The target is a DUF4325 domain-containing protein from Gammaproteobacteria.

Target sequence: MNSHKTIPVTTEFHPRPKGRYAKDAPGCEKSSGEVFRKQCLVPALREFDSVLVDLTGYNRYGRSFLDEAFGGLISREHFTKAELDKKLTVKHDDVESFISIINERIISAEENRLKE

Starting antibody Fv, with the heavy (HC) and light (LC) chains each numbered sequentially: VH: EVKLHQSGAELVNPGASVKISCKAPGYDITDDFMEWVKQRPGHGLEWIGEILAYVNLINYNEKFKDKATFTADTSSNTAYMQLSSLTSDDSAVYYCAKYNFDYWGQGTTVTVSS VL: DIELTQSPSSMYASLGERVTITCKASQDVNGGINWFQQKPGKSPKTLIYHADYLADGVPSRFSGSGSGQDYSLIISSLEFEDMGIYYCLQDNGLPLTFGGGTKLELK

A model of the two together, with the target as the first chain:
């Protein structure tokens, strides 16, 4: 039996995610990509067989947030792209460009990992 | 504290265009949205729109969509706003800012002559 | 568009007074209110993020509060350097919108 988790980011994490690191500015200790990765994303990926991250509800995600949250799964948390391809799906019903950024940052982090 | 550096003041004729630059030394403009803001004397602040240069994602305030055009040159780390078909209502100070508004440019005064 | 109504539009206050400036949104902005101070001839400066987070380097006499549609900027004890114009901004929905500003003058 395959377990599944959906993370609606704007309601379960933060309505306006912003920042790369918790220390970037006041409020980033609750809104940043580092915090989302550590508090939500990694625990879900370790506990469930599949995870859907739903970014819908906010249209102003920065590259800094997306890179630290998702590229950081490989560069900081040591997942591989093969693991993420099996377990992780990300969507945004209104803005496909965020998905493009996430995919590119995961590929870039995997390329760097393979050079180690 | 550096910052966003904008191009200098412009005195221009009605009907002309102007292009304001916003340089971001020490900050990768592809990292986050760059915001553009208008301030006319006595009229407060108006959001013109924003650009996420990494994927050329642009959100215009509908009020300015036929007035302003955003571009960026990632190799020079410079964002641009072009204002077209200038009228006296376009005389203002224009700012660029980072999307969390931590950093603002110093402003560019545009004066449309009569 | 989400309209922000700032009150008052201008005010006089004495040194040491507690000053409250309000920002009412036409719909729920879910804490997405930022506050700025602008002094003559200068760029705006962020005071408060996300309704109640004090920006780095801003004196602790400044604070923010509110939720839903109703937000406030509070200066607990007014100082001479606090003269200027104060703006709220909502970043919950597009387009981003500013309040009309509050001019604060010392008596």
């Amino acid at each position: 039996m395959n377990s599944h988790k959906t993370i609606p980011v704007t309601t379960e994490f933060h309505p306006r995610p912003k920042g790369r690191y918790a220390k970037d500015a006041p409020g980033c200790e609750k809104s940043s990509g580092e915090v989302f990765r550590k508090q939500c994303l990694v625990p879900a990926l370790r506990e469930f067989d599949s995870v859907l991250v739903d970014l819908t509800g906010y249209n102003r995600y920065g590259r800094s947030f997306l890179d630290e949250a998702f590229g950081g799964l490989i560069s900081r948390e040591h997942f591989t792209k093969a693991e993420l391809d099996k377990k992780l799906t990300v969507k945004h019903d209104d803005v496909e460009s965020f998905i493009s950024i996430i995919n590119e940052r995961i590929i870039s982090a995997e390329e760097n990992r393979l050079k180690e | 504290e550096v910052k966003l550096h904008q191009s200098g003041a412009e005195l221009v004729n009605p009907g002309a265009s102007v292009k304001i630059s916003c340089k971001a030394p020490g900050y990768d403009i592809t990292d986050d949205f760059m915001e553009w803001v208008k301030q006319r004397p006595g009229h407060g602040l108006e959001w013109i729109g924003e650009i996420l240069a990494y994927v050329n994602l642009i959100n215009y305030n509908e009020k300015f969509k036929d007035k302003a055009t955003f571009t960026a040159d990632t190799s020079s780390n410079t964002a641009y706003m072009q204002l077209s078909s200038l009228t006296s209502d376009d005389s203002a100070v224009y700012y660029c800012a980072k999307y969390n508004f931590d950093y603002w440019g110093q402003g560019t005064t545009v004066t449309v002559s009569s | 568009d989400i309209e922000l109504t700032q009150s008052p539009s201008s005010m006089y206050a004495s040194l040491g007074e507690r000053v409250t400036i309000t920002c009412k949104a036409s719909q729920d902005v879910n804490g997405g209110i930022n506050w700025f101070q602008q002094k003559p001839g200068k760029s705006p400066k962020t005071l408060i993020y996300h309704a109640d987070y004090l920006a780095d380097g801003v004196p602790s006499r400044f604070s923010g509060s509110g939720s839903g549609q109703d937000y406030s900027l509070i200066i607990s004890s007014l100082e001479f350097e606090d003269m200027g114009i104060y703006y709220c901004l909502q970043d919950n929905g597009l387009p981003l919108t500013f309040g009309g500003g509050t001019k604060l003058e010392l008596k």

All structures and outcomes here were computed, and none was tested by experiment.

## Candidate 1: HC Asn100Ser

HC Asn100Ser, in CDR-H3, gave a predicted gain over the starting design. The asparagine had rested against target Lys18, which the smaller serine only grazed. Next door, HC Tyr99 gained a hydrogen bond to the backbone of target Pro17 and packing against target Arg60, while LC Asp56 met target Pro26. The shorter side chain may have let its neighbors settle closer. This design became the current lead.

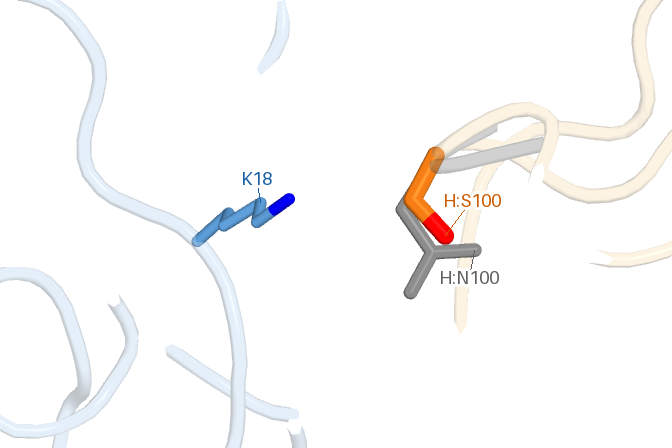
HC Asn100Ser beside target Lys18, with the old side chain gray, the new one orange and target residues blue. The close-ups each come from a single predicted structure, whose polar contacts are dashed; the text follows the consensus of the predictions, so the two can differ.

## Candidate 2: LC Leu96Phe

LC Leu96Phe, in CDR-L3, produced a predicted loss. Both side chains packed against target Arg60, but HC Glu50 no longer did, and HC Thr30 and HC Asp31 lost hydrogen bonds to target Arg63 and Ser64, respectively. The ring may have fitted poorly in this version of the loop. The mutation was dropped.

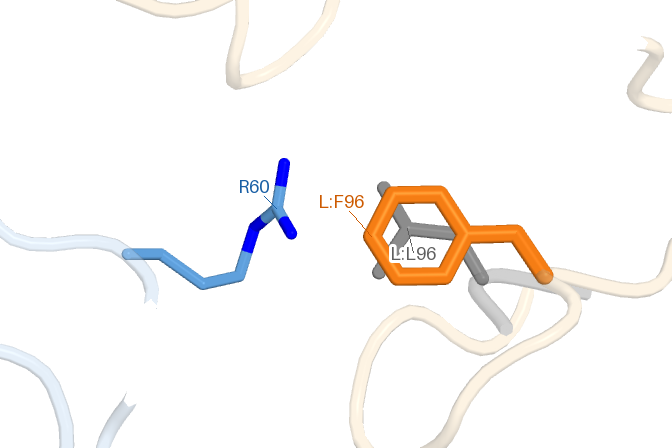
LC Leu96Phe beside target Arg60.

## Candidate 3: HC Tyr54Phe

The CDR-H2 mutation HC Tyr54Phe caused a large predicted loss and was discarded. The tyrosine had lain against target Arg63, Ile101, Glu104 and Arg105, hydrogen bonding to the last two. Phenylalanine made neither bond and kept only the packing with Arg63 and Glu104. Since the two residues differ by a single hydroxyl, that group probably anchored the ring to the charged residues of this target helix.

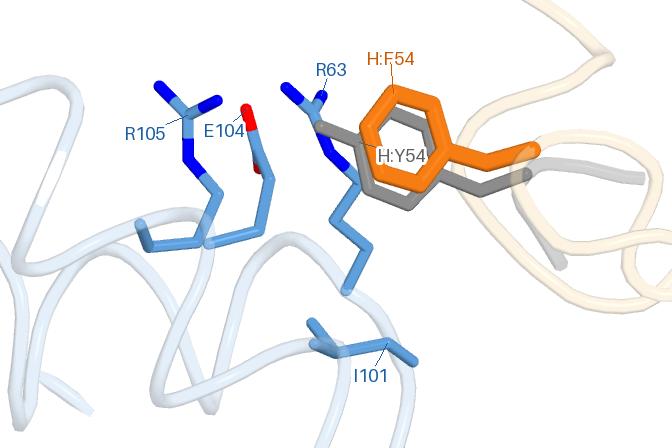
HC Tyr54Phe with target Arg63, Ile101, Glu104 and Arg105.

## Candidate 4: HC Tyr54Phe/LC Gly31Phe

Pairing HC Tyr54Phe with LC Gly31Phe also led to a large predicted loss. HC Phe54 again lacked the bonds to target Glu104 and Arg105. In CDR-L1, LC Gly31 had hydrogen bonded through its backbone to target Arg16, whereas phenylalanine found no stable contact. The HC mutation had been very costly alone, so the effect of the LC mutation remained unclear. Neither was kept.

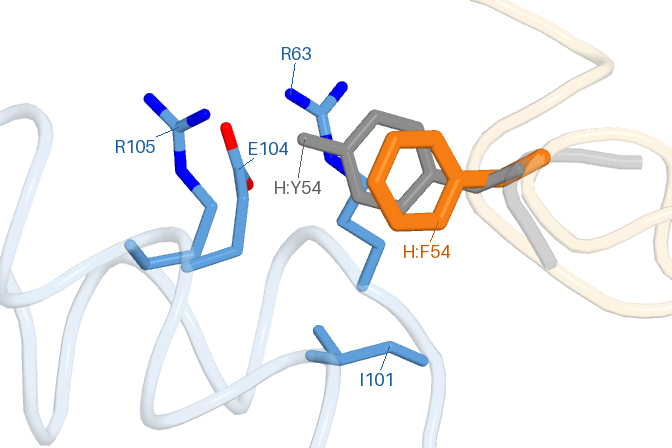
HC Tyr54Phe with target Arg63, Ile101, Glu104 and Arg105.

## Candidate 5: LC Pro95Thr/Leu96Tyr

A predicted gain followed LC Pro95Thr/Leu96Tyr in CDR-L3. The proline had made no lasting contact, but threonine formed a backbone hydrogen bond to target Arg60, and LC Tyr96 packed on that arginine as leucine had. LC Asp91 gained a salt bridge to Arg60 while HC Glu35 lost one, and LC Val29 and LC Asp91 gained backbone hydrogen bonds to target Arg16.

Removing proline frees a backbone NH and loosens a loop, which might have helped accommodate the ring, though neither mutation was tried alone. Both were carried into the new lead.

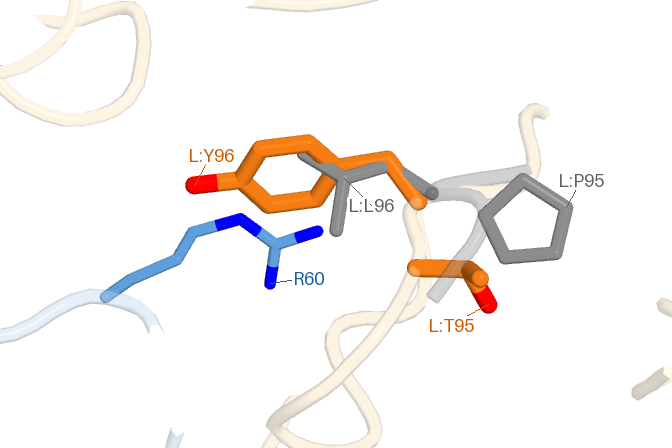
LC Pro95Thr/Leu96Tyr beside target Arg60.

## Candidate 6: LC Val29Ala/Thr95Asn

LC Val29Ala/Thr95Asn resulted in a predicted loss, leaving the current lead in place. LC Ala29, in CDR-L1, lacked the backbone hydrogen bond that valine had made to target Arg16. LC Asn95 only brushed target Arg60, to which threonine had been bonded. The original β-branched side chains may have held their backbones in useful positions, but the cost could not be assigned to either mutation.

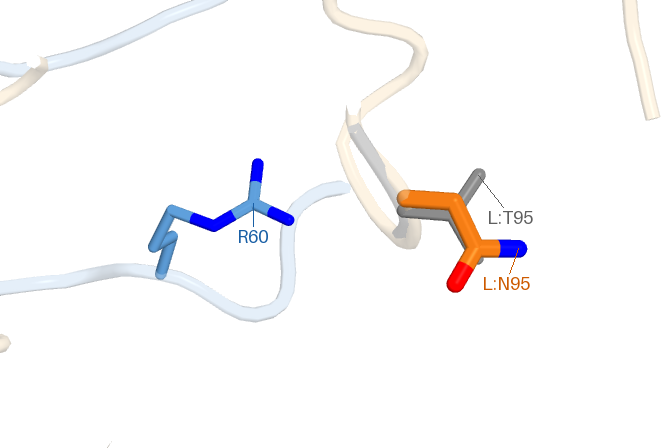
LC Thr95Asn beside target Arg60.

## Candidate 7: LC Gly93Leu

LC Gly93Leu, in CDR-L3, brought a large predicted loss and was rejected. The glycine had formed a main-chain hydrogen bond with the backbone of target Asn59. Leucine made a backbone bond to target Arg60 instead, and the antibody shifted on the target. Despite some new contacts, HC Asp28 lost its salt bridge and HC Thr30 its hydrogen bond to target Arg63. Glycine probably allowed a close approach or a loop shape that leucine could not match.

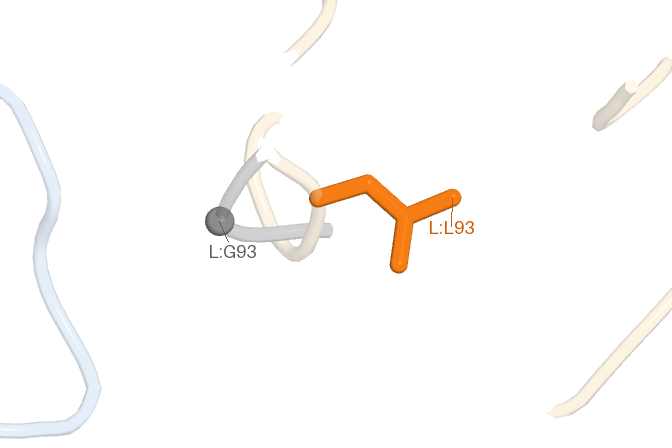
LC Gly93Leu, with the old binder overlaid on the new pose and no target residue near enough to draw.

## Candidate 8: LC Tyr53Leu/Asp91Tyr

For LC Tyr53Leu/Asp91Tyr, the outcome was a predicted loss. LC Tyr53, in CDR-L2, had packed on target Gly27 and hydrogen bonded to target Lys30, while leucine merely skimmed target Pro15. LC Asp91, in CDR-L3, had formed salt bridges with target Arg16 and Arg60. Its replacement packed on target Arg16 and Tyr58 but offered no charge, and the binding pose moved. Losing an acid between two arginines was a plausible cause, although it was not isolated. Both mutations were dropped.

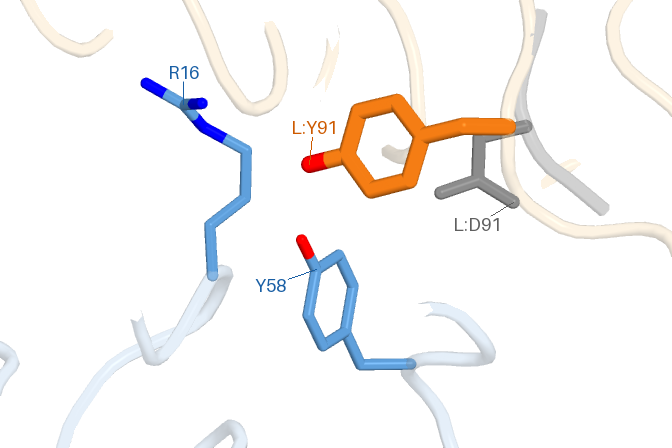
LC Asp91Tyr with target Arg16 and Tyr58, the old binder overlaid on the new pose.

## Candidate 9: LC Gly93Asn/Tyr96Leu

LC Gly93Asn/Tyr96Leu registered a predicted loss and was set aside. LC Asn93 gave up the backbone bond to target Asn59, while LC Leu96 still packed on target Arg60. As in candidate 7, the pose shifted and HC Asp28 and HC Thr30 lost their bonds to target Arg63. The repeated pattern pointed to the missing glycine, though the second mutation could have contributed.

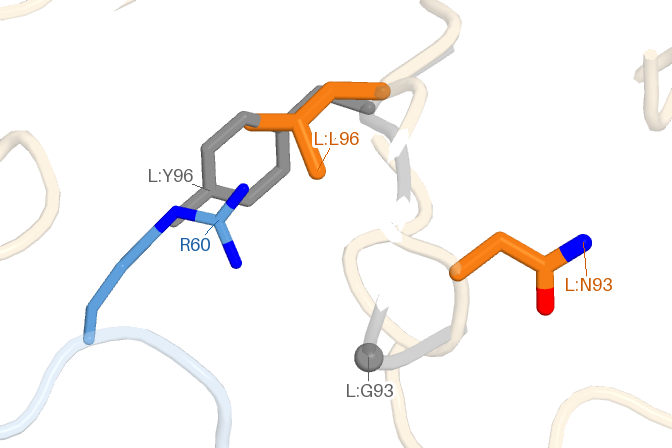
LC Gly93Asn/Tyr96Leu beside target Arg60, the old binder overlaid on the new pose.

## Candidate 10: LC Tyr96Phe

LC Tyr96Phe left predicted binding essentially unchanged, and the current lead stood. Either ring packed against target Arg60. HC Glu35 regained its salt bridge to that arginine, while LC Thr95 lost its backbone bond to it. This hydroxyl appeared dispensable, unlike that of HC Tyr54. Phenylalanine had fared worse in candidate 2, next to LC Pro95, suggesting that its fit depended on the neighboring residue.

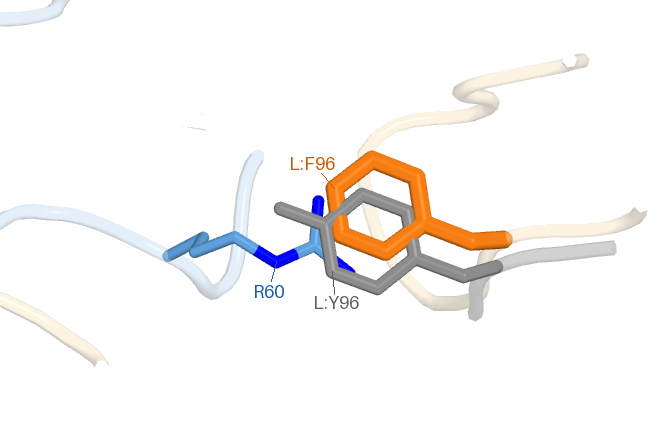
LC Tyr96Phe beside target Arg60.

## Candidate 11: HC Asp31Gly/Ser100Asp

With HC Asp31Gly/Ser100Asp came a predicted loss. In CDR-H1, glycine kept the backbone bond to target Arg63 but lost the aspartate's salt bridge to it and the backbone bond to target Ser64. HC Asp100 packed on target Lys18, as serine did in the current lead, without forming a salt bridge. The pair thus removed one charge interaction and supplied no replacement, which may explain the result. Neither mutation was retained.

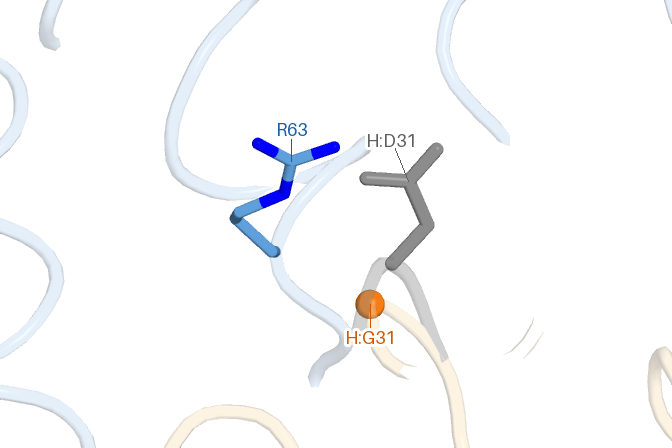
HC Asp31Gly beside target Arg63.

## Candidate 12: HC Leu52Phe/Phe101Tyr

HC Leu52Phe/Phe101Tyr yielded a predicted gain. In CDR-H2, the leucine had only just reached target Tyr61, Phe98 and Ile101, whereas phenylalanine packed against target Gly62, Arg63 and Ile101. HC position 101, in CDR-H3, made no consistent contact before or after. LC Tyr53 switched its hydrogen bond from target Lys30 to His14, and backbone bonds from HC Asp31 to target Ser64 and from LC Thr95 to target Arg60 disappeared.

Better filling of the space at HC position 52 was a likely explanation, but an indirect effect of HC Tyr101 could not be excluded. Both mutations entered the current lead.

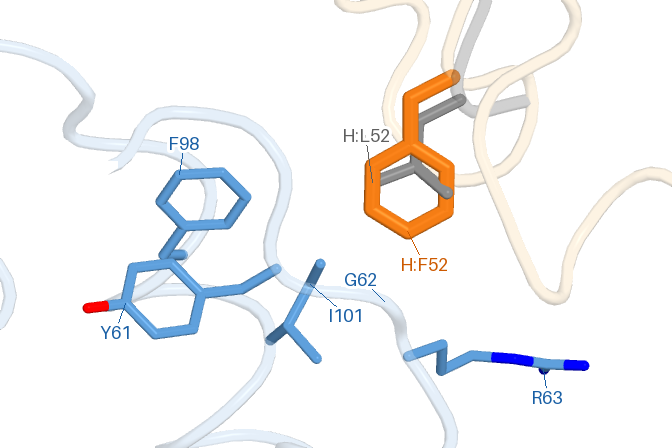
HC Leu52Phe with target Tyr61, Gly62, Arg63, Phe98 and Ile101.

## Candidate 13: HC Glu50Asp

HC Glu50Asp, in CDR-H2, was about neutral in the prediction and was not adopted. The shorter acid kept the salt bridge to target Arg60 but no longer packed against it. LC Asp91 lost its own bridge to that arginine, and HC Tyr101 gained contact with target Lys18. Side-chain length seemed to matter little while the charge remained.

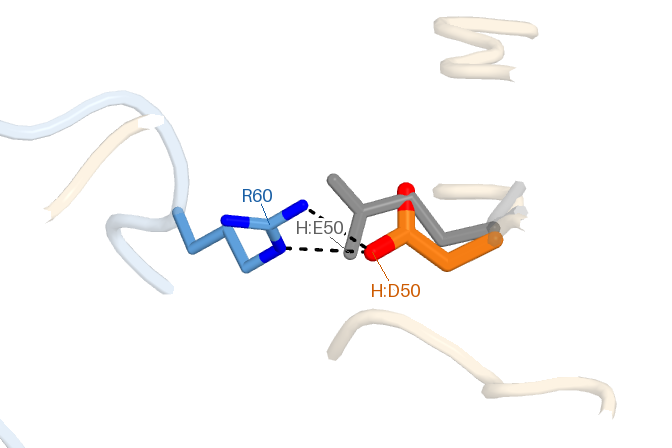
HC Glu50Asp beside target Arg60.

## Candidate 14: HC Asp31Glu/LC Tyr96Asp

Neither a predicted gain nor a loss emerged from HC Asp31Glu/LC Tyr96Asp. HC Glu31 preserved the salt bridge and backbone bond to target Arg63. LC Asp96 exchanged ring packing on target Arg60 for a salt bridge, while LC Val29 lost its backbone bond to target Arg16. Charge pairing may have compensated for the lost packing. The current lead was retained.

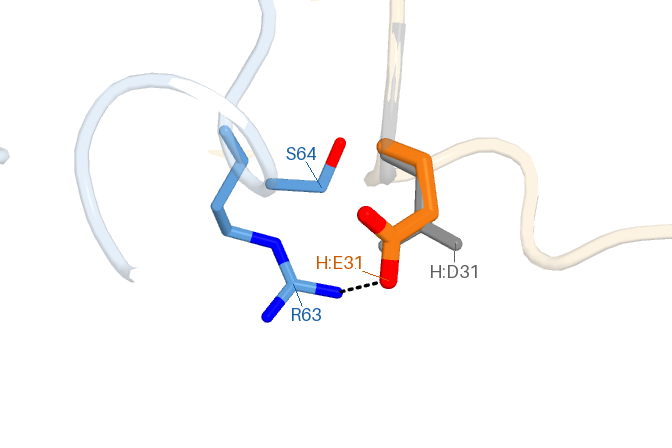
HC Asp31Glu with target Arg63 and Ser64.

## Candidate 15: LC Asp56Asn

LC Asp56Asn, in CDR-L2, made no appreciable predicted difference and was not carried forward. Both residues rested against target Pro26, and HC Tyr101 picked up contact with target Lys18. The aspartate had no salt bridge with the target to lose, which probably explains why a neutral residue of similar shape served equally well.

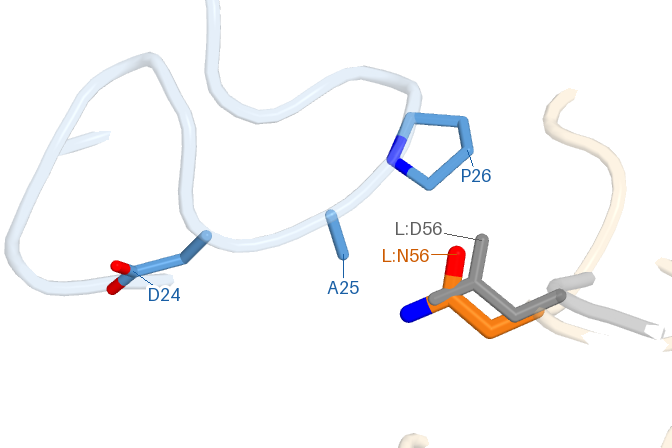
LC Asp56Asn with target Asp24, Ala25 and Pro26.

## Final design and target preferences

Candidate 12 was the best overall, combining HC Leu52Phe/Asn100Ser/Phe101Tyr with LC Pro95Thr/Leu96Tyr. It showed a large predicted gain over the start, with a confidently modelled interface.

Final sequence: VH: EVKLHQSGAELVNPGASVKISCKAPGYDITDDFMEWVKQRPGHGLEWIGEIFAYVNLINYNEKFKDKATFTADTSSNTAYMQLSSLTSDDSAVYYCAKYSYDYWGQGTTVTVSS VL: DIELTQSPSSMYASLGERVTITCKASQDVNGGINWFQQKPGKSPKTLIYHADYLADGVPSRFSGSGSGQDYSLIISSLEFEDMGIYYCLQDNGLTYTFGGGTKLELK

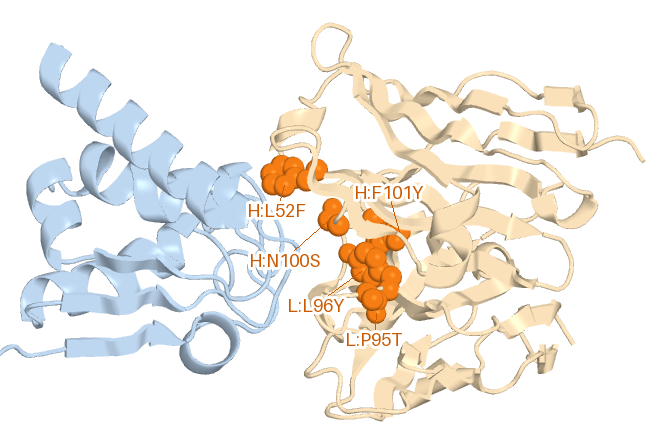
The final complex, with the target pale blue, the binder pale orange and side chains that differ from the start as orange spheres.

The predictions favored acidic partners for three target arginines: LC Asp91 for Arg16 and Arg60, HC Glu50 for Arg60, and HC Asp28 and HC Asp31 for Arg63. Either acid was tolerated at HC positions 31 and 50.

Near target Arg63, Ile101 and Glu104, they favored aromatic rings: tyrosine with its hydroxyl at HC position 54 and, less certainly, phenylalanine at HC position 52. Serine was preferred to asparagine at HC position 100, beside target Lys18. In CDR-L3, facing target Asn59 and Arg60, the preferred arrangement was LC Gly93 with LC Thr95 and LC Tyr96, although phenylalanine or, in a paired mutation, aspartate also served at the last position.

The clearest things to avoid were removing the HC Tyr54 hydroxyl and adding bulk at LC Gly93. Phenylalanine at LC position 96 was also disfavored while LC Pro95 remained. Paired mutations that removed the acid at HC position 31 or LC position 91, or replaced LC Val29 and LC Thr95 together, likewise gave predicted losses.